The surface this nanobody covers on its target, a TfoX/Sxy family protein from Paracoccus, runs across several strands and their loops to the end of a helix and the tail beyond. It mixes hydrophobic side chains, charged groups and backbone. All structures and binding outcomes here come from computation, and none has been measured.

Target: MPIEASFASFVSDQLDGTLTFTTKQMFGCVGLICDAGMFGLTAPSQSLYFRADDGNRQAFLDQHCEQFAYQTSRNGQRIATALNYFMIPATDLEDRELIARWAGLGLESARRSLRKPAQKARPAKTDPVASLWGL

Starting nanobody: EVQLVESGGGLVQPGGSLRLSCVGSGRLSDYFALGWYRQAPGQEPEFLARIVWTGSTYYADSVKGRFTISRDLAKSTVYLQMDYLKPEDTAVYYCNARDEMTDADAWGQGTQVTVSS

Numbering is sequential along each chain, with no antibody scheme. Substitutions are always in the binder, and the residues they touch are the target's.

What happens in trial 1, when tyrosine 31 to aspartate in CDR1 joins valine 52 to leucine in CDR2? The starting design has no reliable pose from which to read contacts.

Prediction: The pair is computed to be favorable and becomes the running best. Asp31 forms a salt bridge with Lys24, and Leu52 rests against Ala36. Either could help settle the binder.

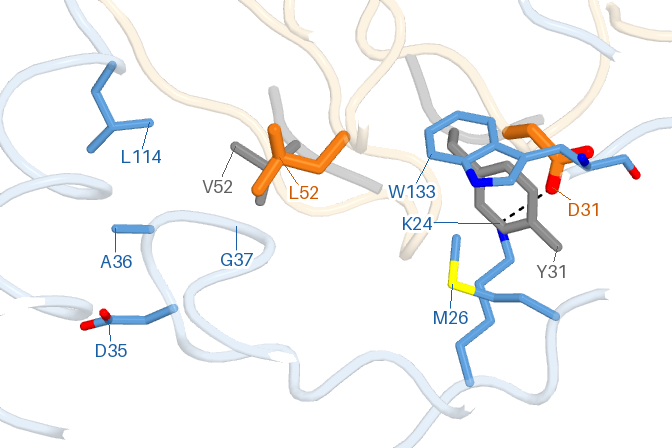
Tyrosine 31 to aspartate and valine 52 to leucine with target Lys24 and Ala36; old side chains are gray, new ones orange and target residues blue. In every panel, a dashed line is a polar contact in that particular model; the text follows the consensus of the predictions, so the two can differ.

How do phenylalanine 32 to aspartate, leucine 52 to valine and alanine 106 to valine fare together? Only Leu52, against Ala36, has a steady contact.

Prediction: Affinity is expected to fall, and the pose becomes uncertain. Shortening residue 52 may contribute, but the other substitutions could also disturb their loops.

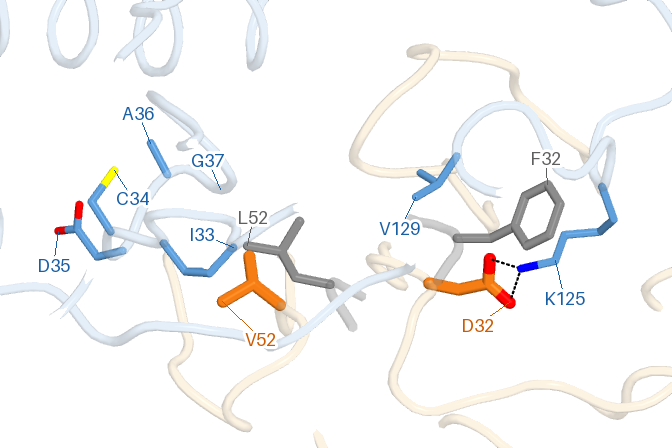
Leucine 52 to valine and phenylalanine 32 to aspartate, with target Ile33 through Gly37.

What about serine 56 to lysine with methionine 101 to tryptophan? Ser56 has no regular partner, while Met101 in CDR3 lies against Met26, Met38, Phe68 and Leu83.

Prediction: The combination is predicted to be neutral and is not kept. Lys56 grazes Asp35, and Trp101 adds Phe27, Cys29, Leu41 and Tyr70 to methionine's contacts. The pose shifts and binder Tyr37 leaves target Ala118, perhaps offsetting the extra packing.

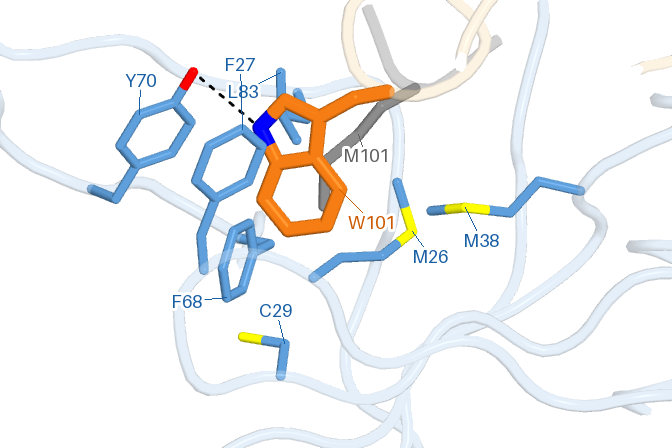
Methionine 101 to tryptophan among target Met26, Phe27, Met38, Phe68 and Tyr70.

What follows from aspartate 31 to glutamine, threonine 54 to glycine and aspartate 105 to glutamate? Asp31 pairs with Lys24, Thr54 brushes Ile33, and Asp105 skims Ala118 and Lys125.

Prediction: The set is computed to be unfavorable, with no dependable pose. Uncharged glutamine cannot keep the salt bridge, a plausible cause, though glycine might also loosen CDR2.

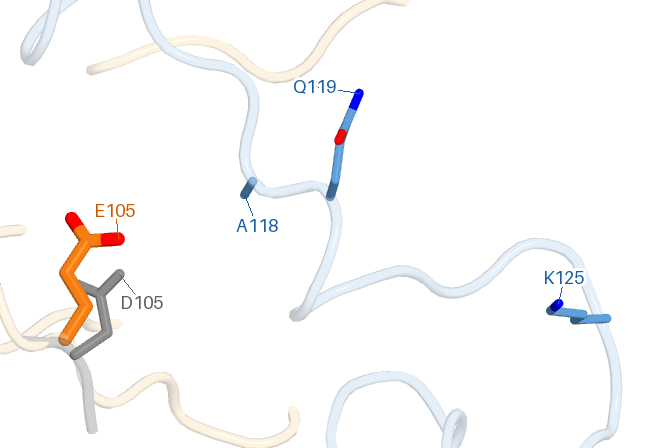
Aspartate 105 to glutamate near target Ala118, Gln119 and Lys125.

How does methionine 101 to tryptophan do alongside threonine 54 to arginine and tyrosine 58 to leucine? Met101 sits in its hydrophobic patch and Thr54 brushes Ile33. Tyr58 touches Leu114 and hydrogen-bonds to the Asp35 backbone.

Prediction: Computed affinity rises, and all three enter the running best. Trp101 regains its broad contacts and now hydrogen-bonds to Tyr70, Arg54 meets Thr22, and Leu58 meets Asp35. In the shifted pose, binder Tyr37 and Arg50 hydrogen-bond to the backbone of target Leu114 and Ala36 respectively, and binder Phe47 touches Leu114. Since tryptophan brought no net gain in trial 3, its companions probably matter.

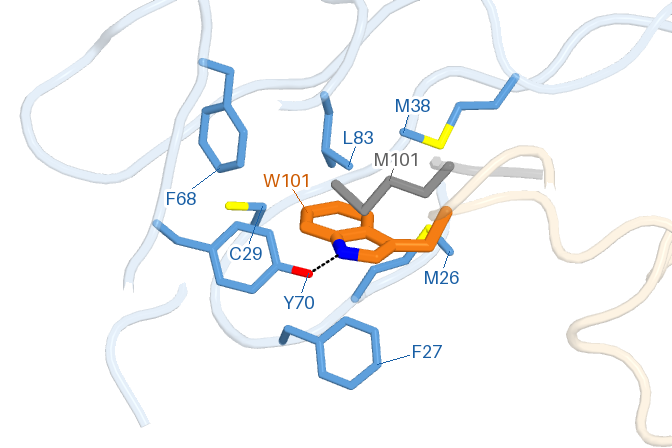
Methionine 101 to tryptophan, with target Met26, Met38, Phe68, Tyr70 and Leu83.

What does serine 56 to lysine do when paired with glutamate 100 to leucine? Ser56 has no steady partner, and Glu100 lies against Gly37 and hydrogen-bonds to the Met38 backbone.

Prediction: Modelled affinity rises sharply, and both are carried forward. Lys56 packs against Asp35, Leu100 keeps the Gly37 contact without the hydrogen bond, and binder Trp53 gains a bond to the target's Thr23 backbone. Leucine may spare the cost of burying a charge, while lysine complements the acidic Asp35. Their shares are unresolved.

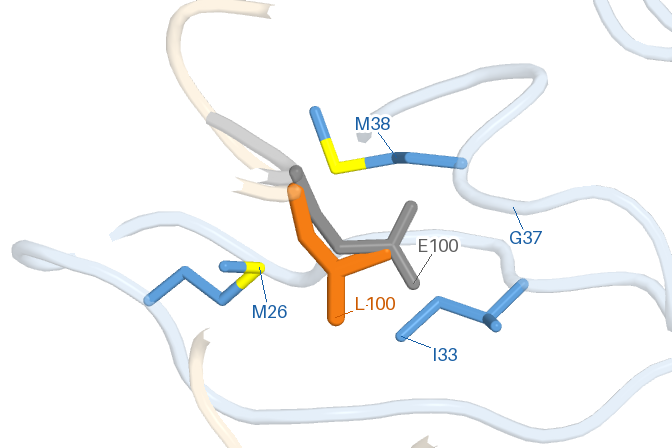
Glutamate 100 to leucine beside target Met26, Ile33, Gly37 and Met38.

What is the effect of tryptophan 53 to tyrosine? Besides its bond to the Thr23 backbone, Trp53 presses against Lys24 and Ile33.

Prediction: This substitution is predicted to be strongly deleterious. Tyr53 lies against Ala36 and Gly37 instead, and the displaced binder loses its Arg50 and Arg54 contacts with target Ala36 and Thr22. Tyrosine apparently cannot reproduce the indole's combination of broad face and well-placed donor.

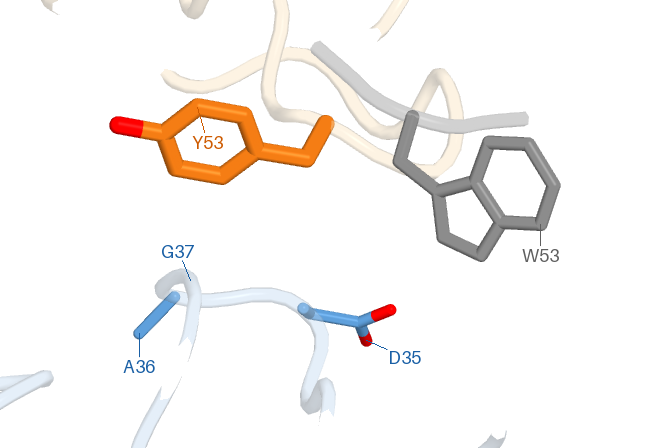
Tryptophan 53 to tyrosine near target Asp35, Ala36 and Gly37, with the old binder overlaid on the new pose.

How does CDR2 respond to arginine 50 to tyrosine, tryptophan 53 to proline and lysine 56 to arginine? Arg50 engages the Ala36 backbone and Leu114, Trp53 engages Thr23, Lys24 and Ile33, and Lys56 touches Asp35.

Prediction: Computed affinity falls steeply, and no clear pose remains. Given trial 7, losing the indole is a likely contributor, and proline also constrains the loop.

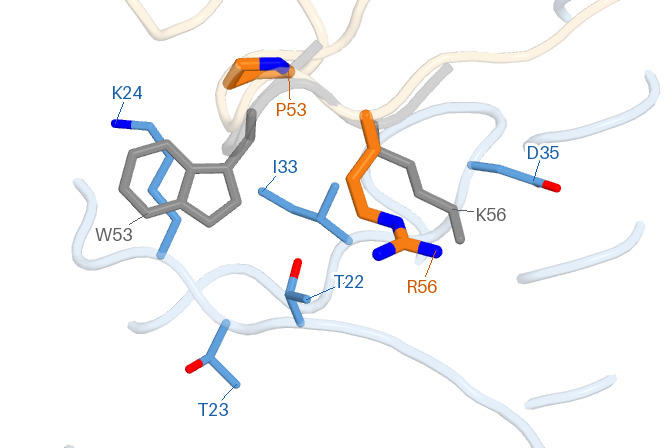
Tryptophan 53 to proline and lysine 56 to arginine, overlaid on the earlier pose near target Thr23, Lys24, Ile33 and Asp35.

What comes of leucine 52 to alanine? Leu52 now makes only glancing contact with the stretch from Ile33 to Gly37.

Prediction: It is computed to be highly unfavorable, leaving the pose undefined. Such light contacts hardly explain this. Leucine may fill space that holds CDR2 in shape.

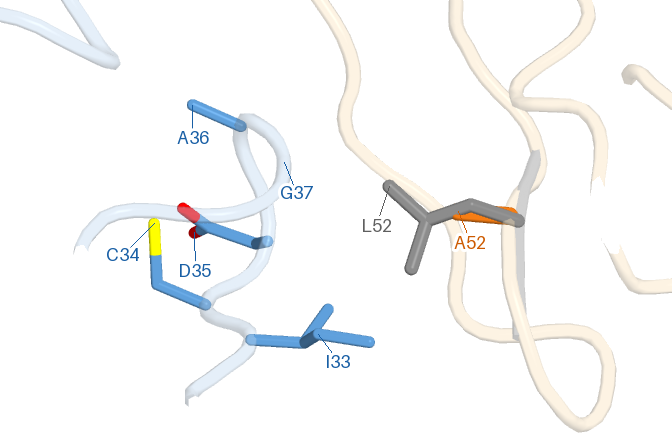
Leucine 52 to alanine, overlaid on the earlier pose beside target Ile33 through Gly37.

What if aspartate 31 to phenylalanine accompanies tryptophan 101 to leucine? Asp31 pairs with Lys24, and Trp101 covers the hydrophobic patch and bonds to Tyr70.

Prediction: Expected affinity falls a long way, with no trustworthy pose. Phenylalanine cannot form the salt bridge, and leucine is smaller than tryptophan and lacks its donor. Either loss could be responsible.

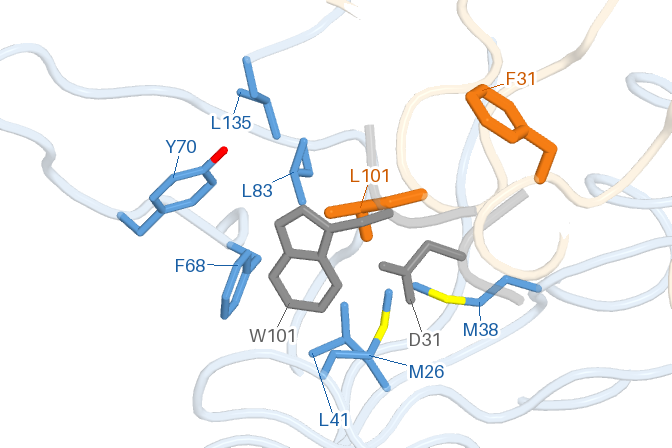
Tryptophan 101 to leucine and aspartate 31 to phenylalanine, with target Met26, Met38, Phe68 and Tyr70.

Where does arginine 98 to asparagine lead? Arg98 in CDR3 touches Ser113, hydrogen-bonds to its side chain and backbone, and lies near the positively charged Arg51.

Prediction: The substitution is predicted to be beneficial and joins the running best. Asn98 only grazes Lys116. As the pose adjusts, binder Tyr37 and Pro45 reach target Lys116 and Ala118, although binder Arg50 also nears Lys116. Relief of repulsion from Arg51, together with the new packing, seems to outweigh the lost bonds.

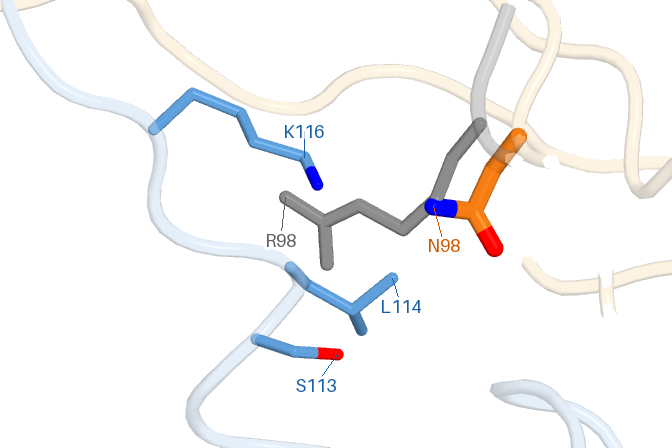
Arginine 98 to asparagine near target Ser113, Leu114 and Lys116.

How do arginine 54 to phenylalanine and aspartate 103 to asparagine perform? Arg54 lies against Thr22, and Asp103 forms a salt bridge with Arg51.

Prediction: Modelled affinity falls. Phe54 still touches Thr22, while Asn103 keeps only a hydrogen bond to Arg51. Losing that charge pair is the likelier cause, despite a new salt bridge from binder Asp30 to target Lys24.

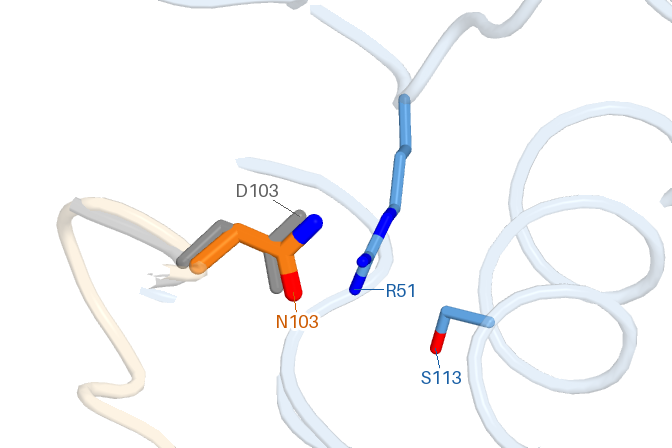
Aspartate 103 to asparagine with target Arg51 and Ser113.

What happens with leucine 58 to tyrosine and leucine 100 to glutamate, both starting residues? Leu58 touches Asp35 and Ala36, and Leu100 touches Gly37.

Prediction: The pair is predicted to be markedly deleterious. The pose shifts, Tyr58 retains only Asp35, and Glu100 recovers its bond to the Met38 backbone. As in trial 6, that bond may not repay burying a carboxylate, though tyrosine could share the blame.

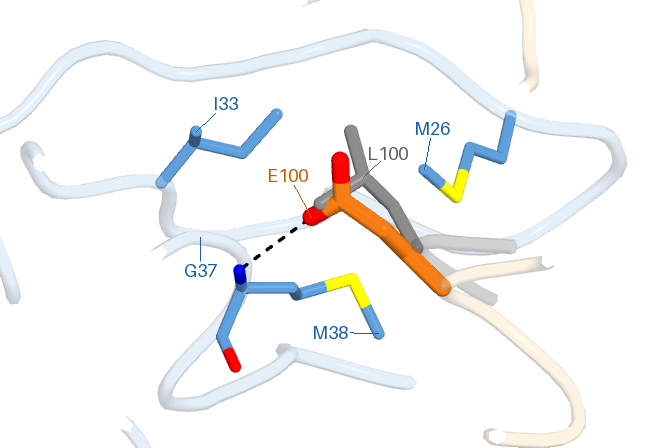
Leucine 100 to glutamate beside target Met26, Ile33, Gly37 and Met38.

What about threonine 57 to proline with aspartate 105 to leucine? Thr57 just reaches Asp35, and Asp105 now forms a salt bridge with Lys116.

Prediction: Computed affinity falls heavily. Pro57 has no steady partner, Leu105 meets Pro117, and the shifted pose separates binder Leu58 from target Ala36. The lost salt bridge may be costly, as may proline's strain on CDR2.

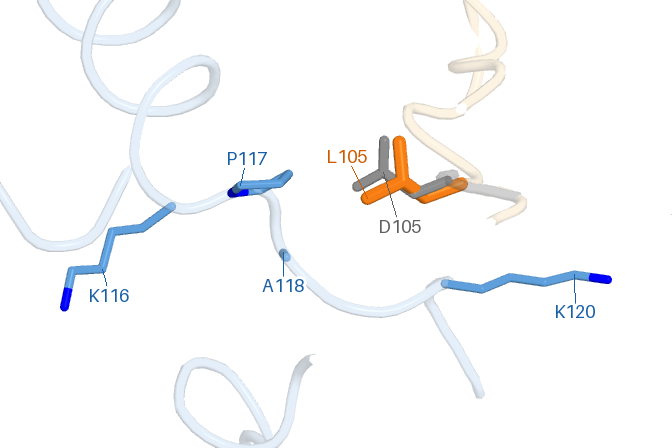
Aspartate 105 to leucine near target Lys116, Pro117 and Ala118.

How does arginine 50 to isoleucine fare? Arg50 bonds to the Ala36 backbone and touches Leu114, but sits near the like-charged Lys116.

Prediction: It is computed to be unfavorable. Ile50 packs against Ala36 and Leu114 but cannot supply the hydrogen bond, which seems worth more than the repulsion removed.

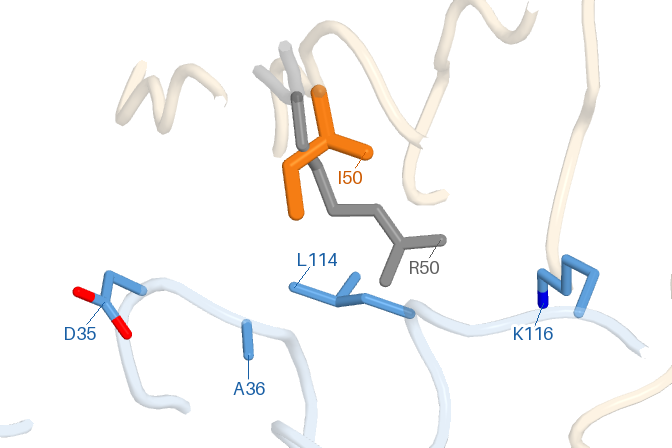
Arginine 50 to isoleucine with target Ala36, Leu114 and Lys116.

What results from leucine 52 to phenylalanine with aspartate 105 to asparagine? Leu52 skims Ile33 through Gly37, and Asp105 pairs with Lys116.

Prediction: Expected affinity falls substantially. Phe52 presses on Asp35, Ala36 and Gly37, Asn105 merely brushes Ala118, and binder Pro45 leaves the target's tail as the pose moves. The ring may crowd the site, and the Lys116 salt bridge is again missing.

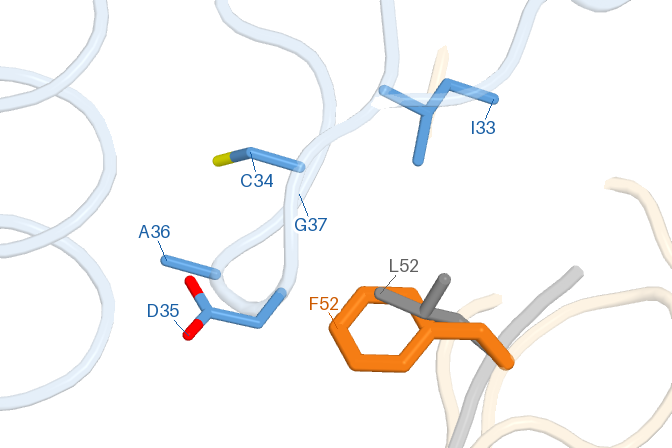
Leucine 52 to phenylalanine beside target Ile33 through Gly37.

The best design overall comes from trial 11 and carries the substitutions of trials 1, 5 and 6 as well. Its interface is modelled with confidence, and its predicted binding far exceeds the start's.

Final nanobody: EVQLVESGGGLVQPGGSLRLSCVGSGRLSDDFALGWYRQAPGQEPEFLARILWRGKTLYADSVKGRFTISRDLAKSTVYLQMDYLKPEDTAVYYCNANDLWTDADAWGQGTQVTVSS

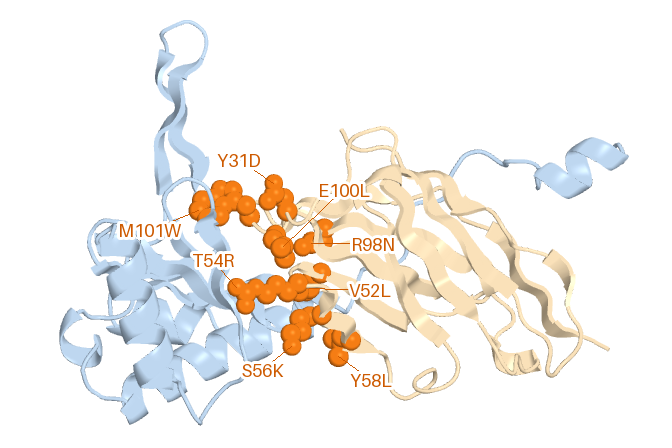
The final complex, with the target pale blue, the binder pale orange and side chains that differ from the start as orange spheres.

For this target, the predictions favor a hydrophobic center with matched charges around it. Binder Trp101 covers the patch around target Met26, Met38, Phe68 and Tyr70, with Leu100 alongside. Binder aspartates 31, 103 and 105 meet target Lys24, Arg51 and Lys116. These choices, like Arg54, Lys56 and Leu58, were tested only in combinations. Framework residues, including Tyr37, Pro45, Phe47 and Trp107, hold the target's helix end and tail.

Single substitutions give firmer support to a hydrogen-bonding arginine at binder position 50, a medium-sized leucine at 52, a broad tryptophan at 53 and a small, neutral asparagine at 98. The predictions argue against shrinking residues 52 or 53, placing positive charge near target Arg51 and, more tentatively, neutralizing the three aspartates or putting an acid at position 100.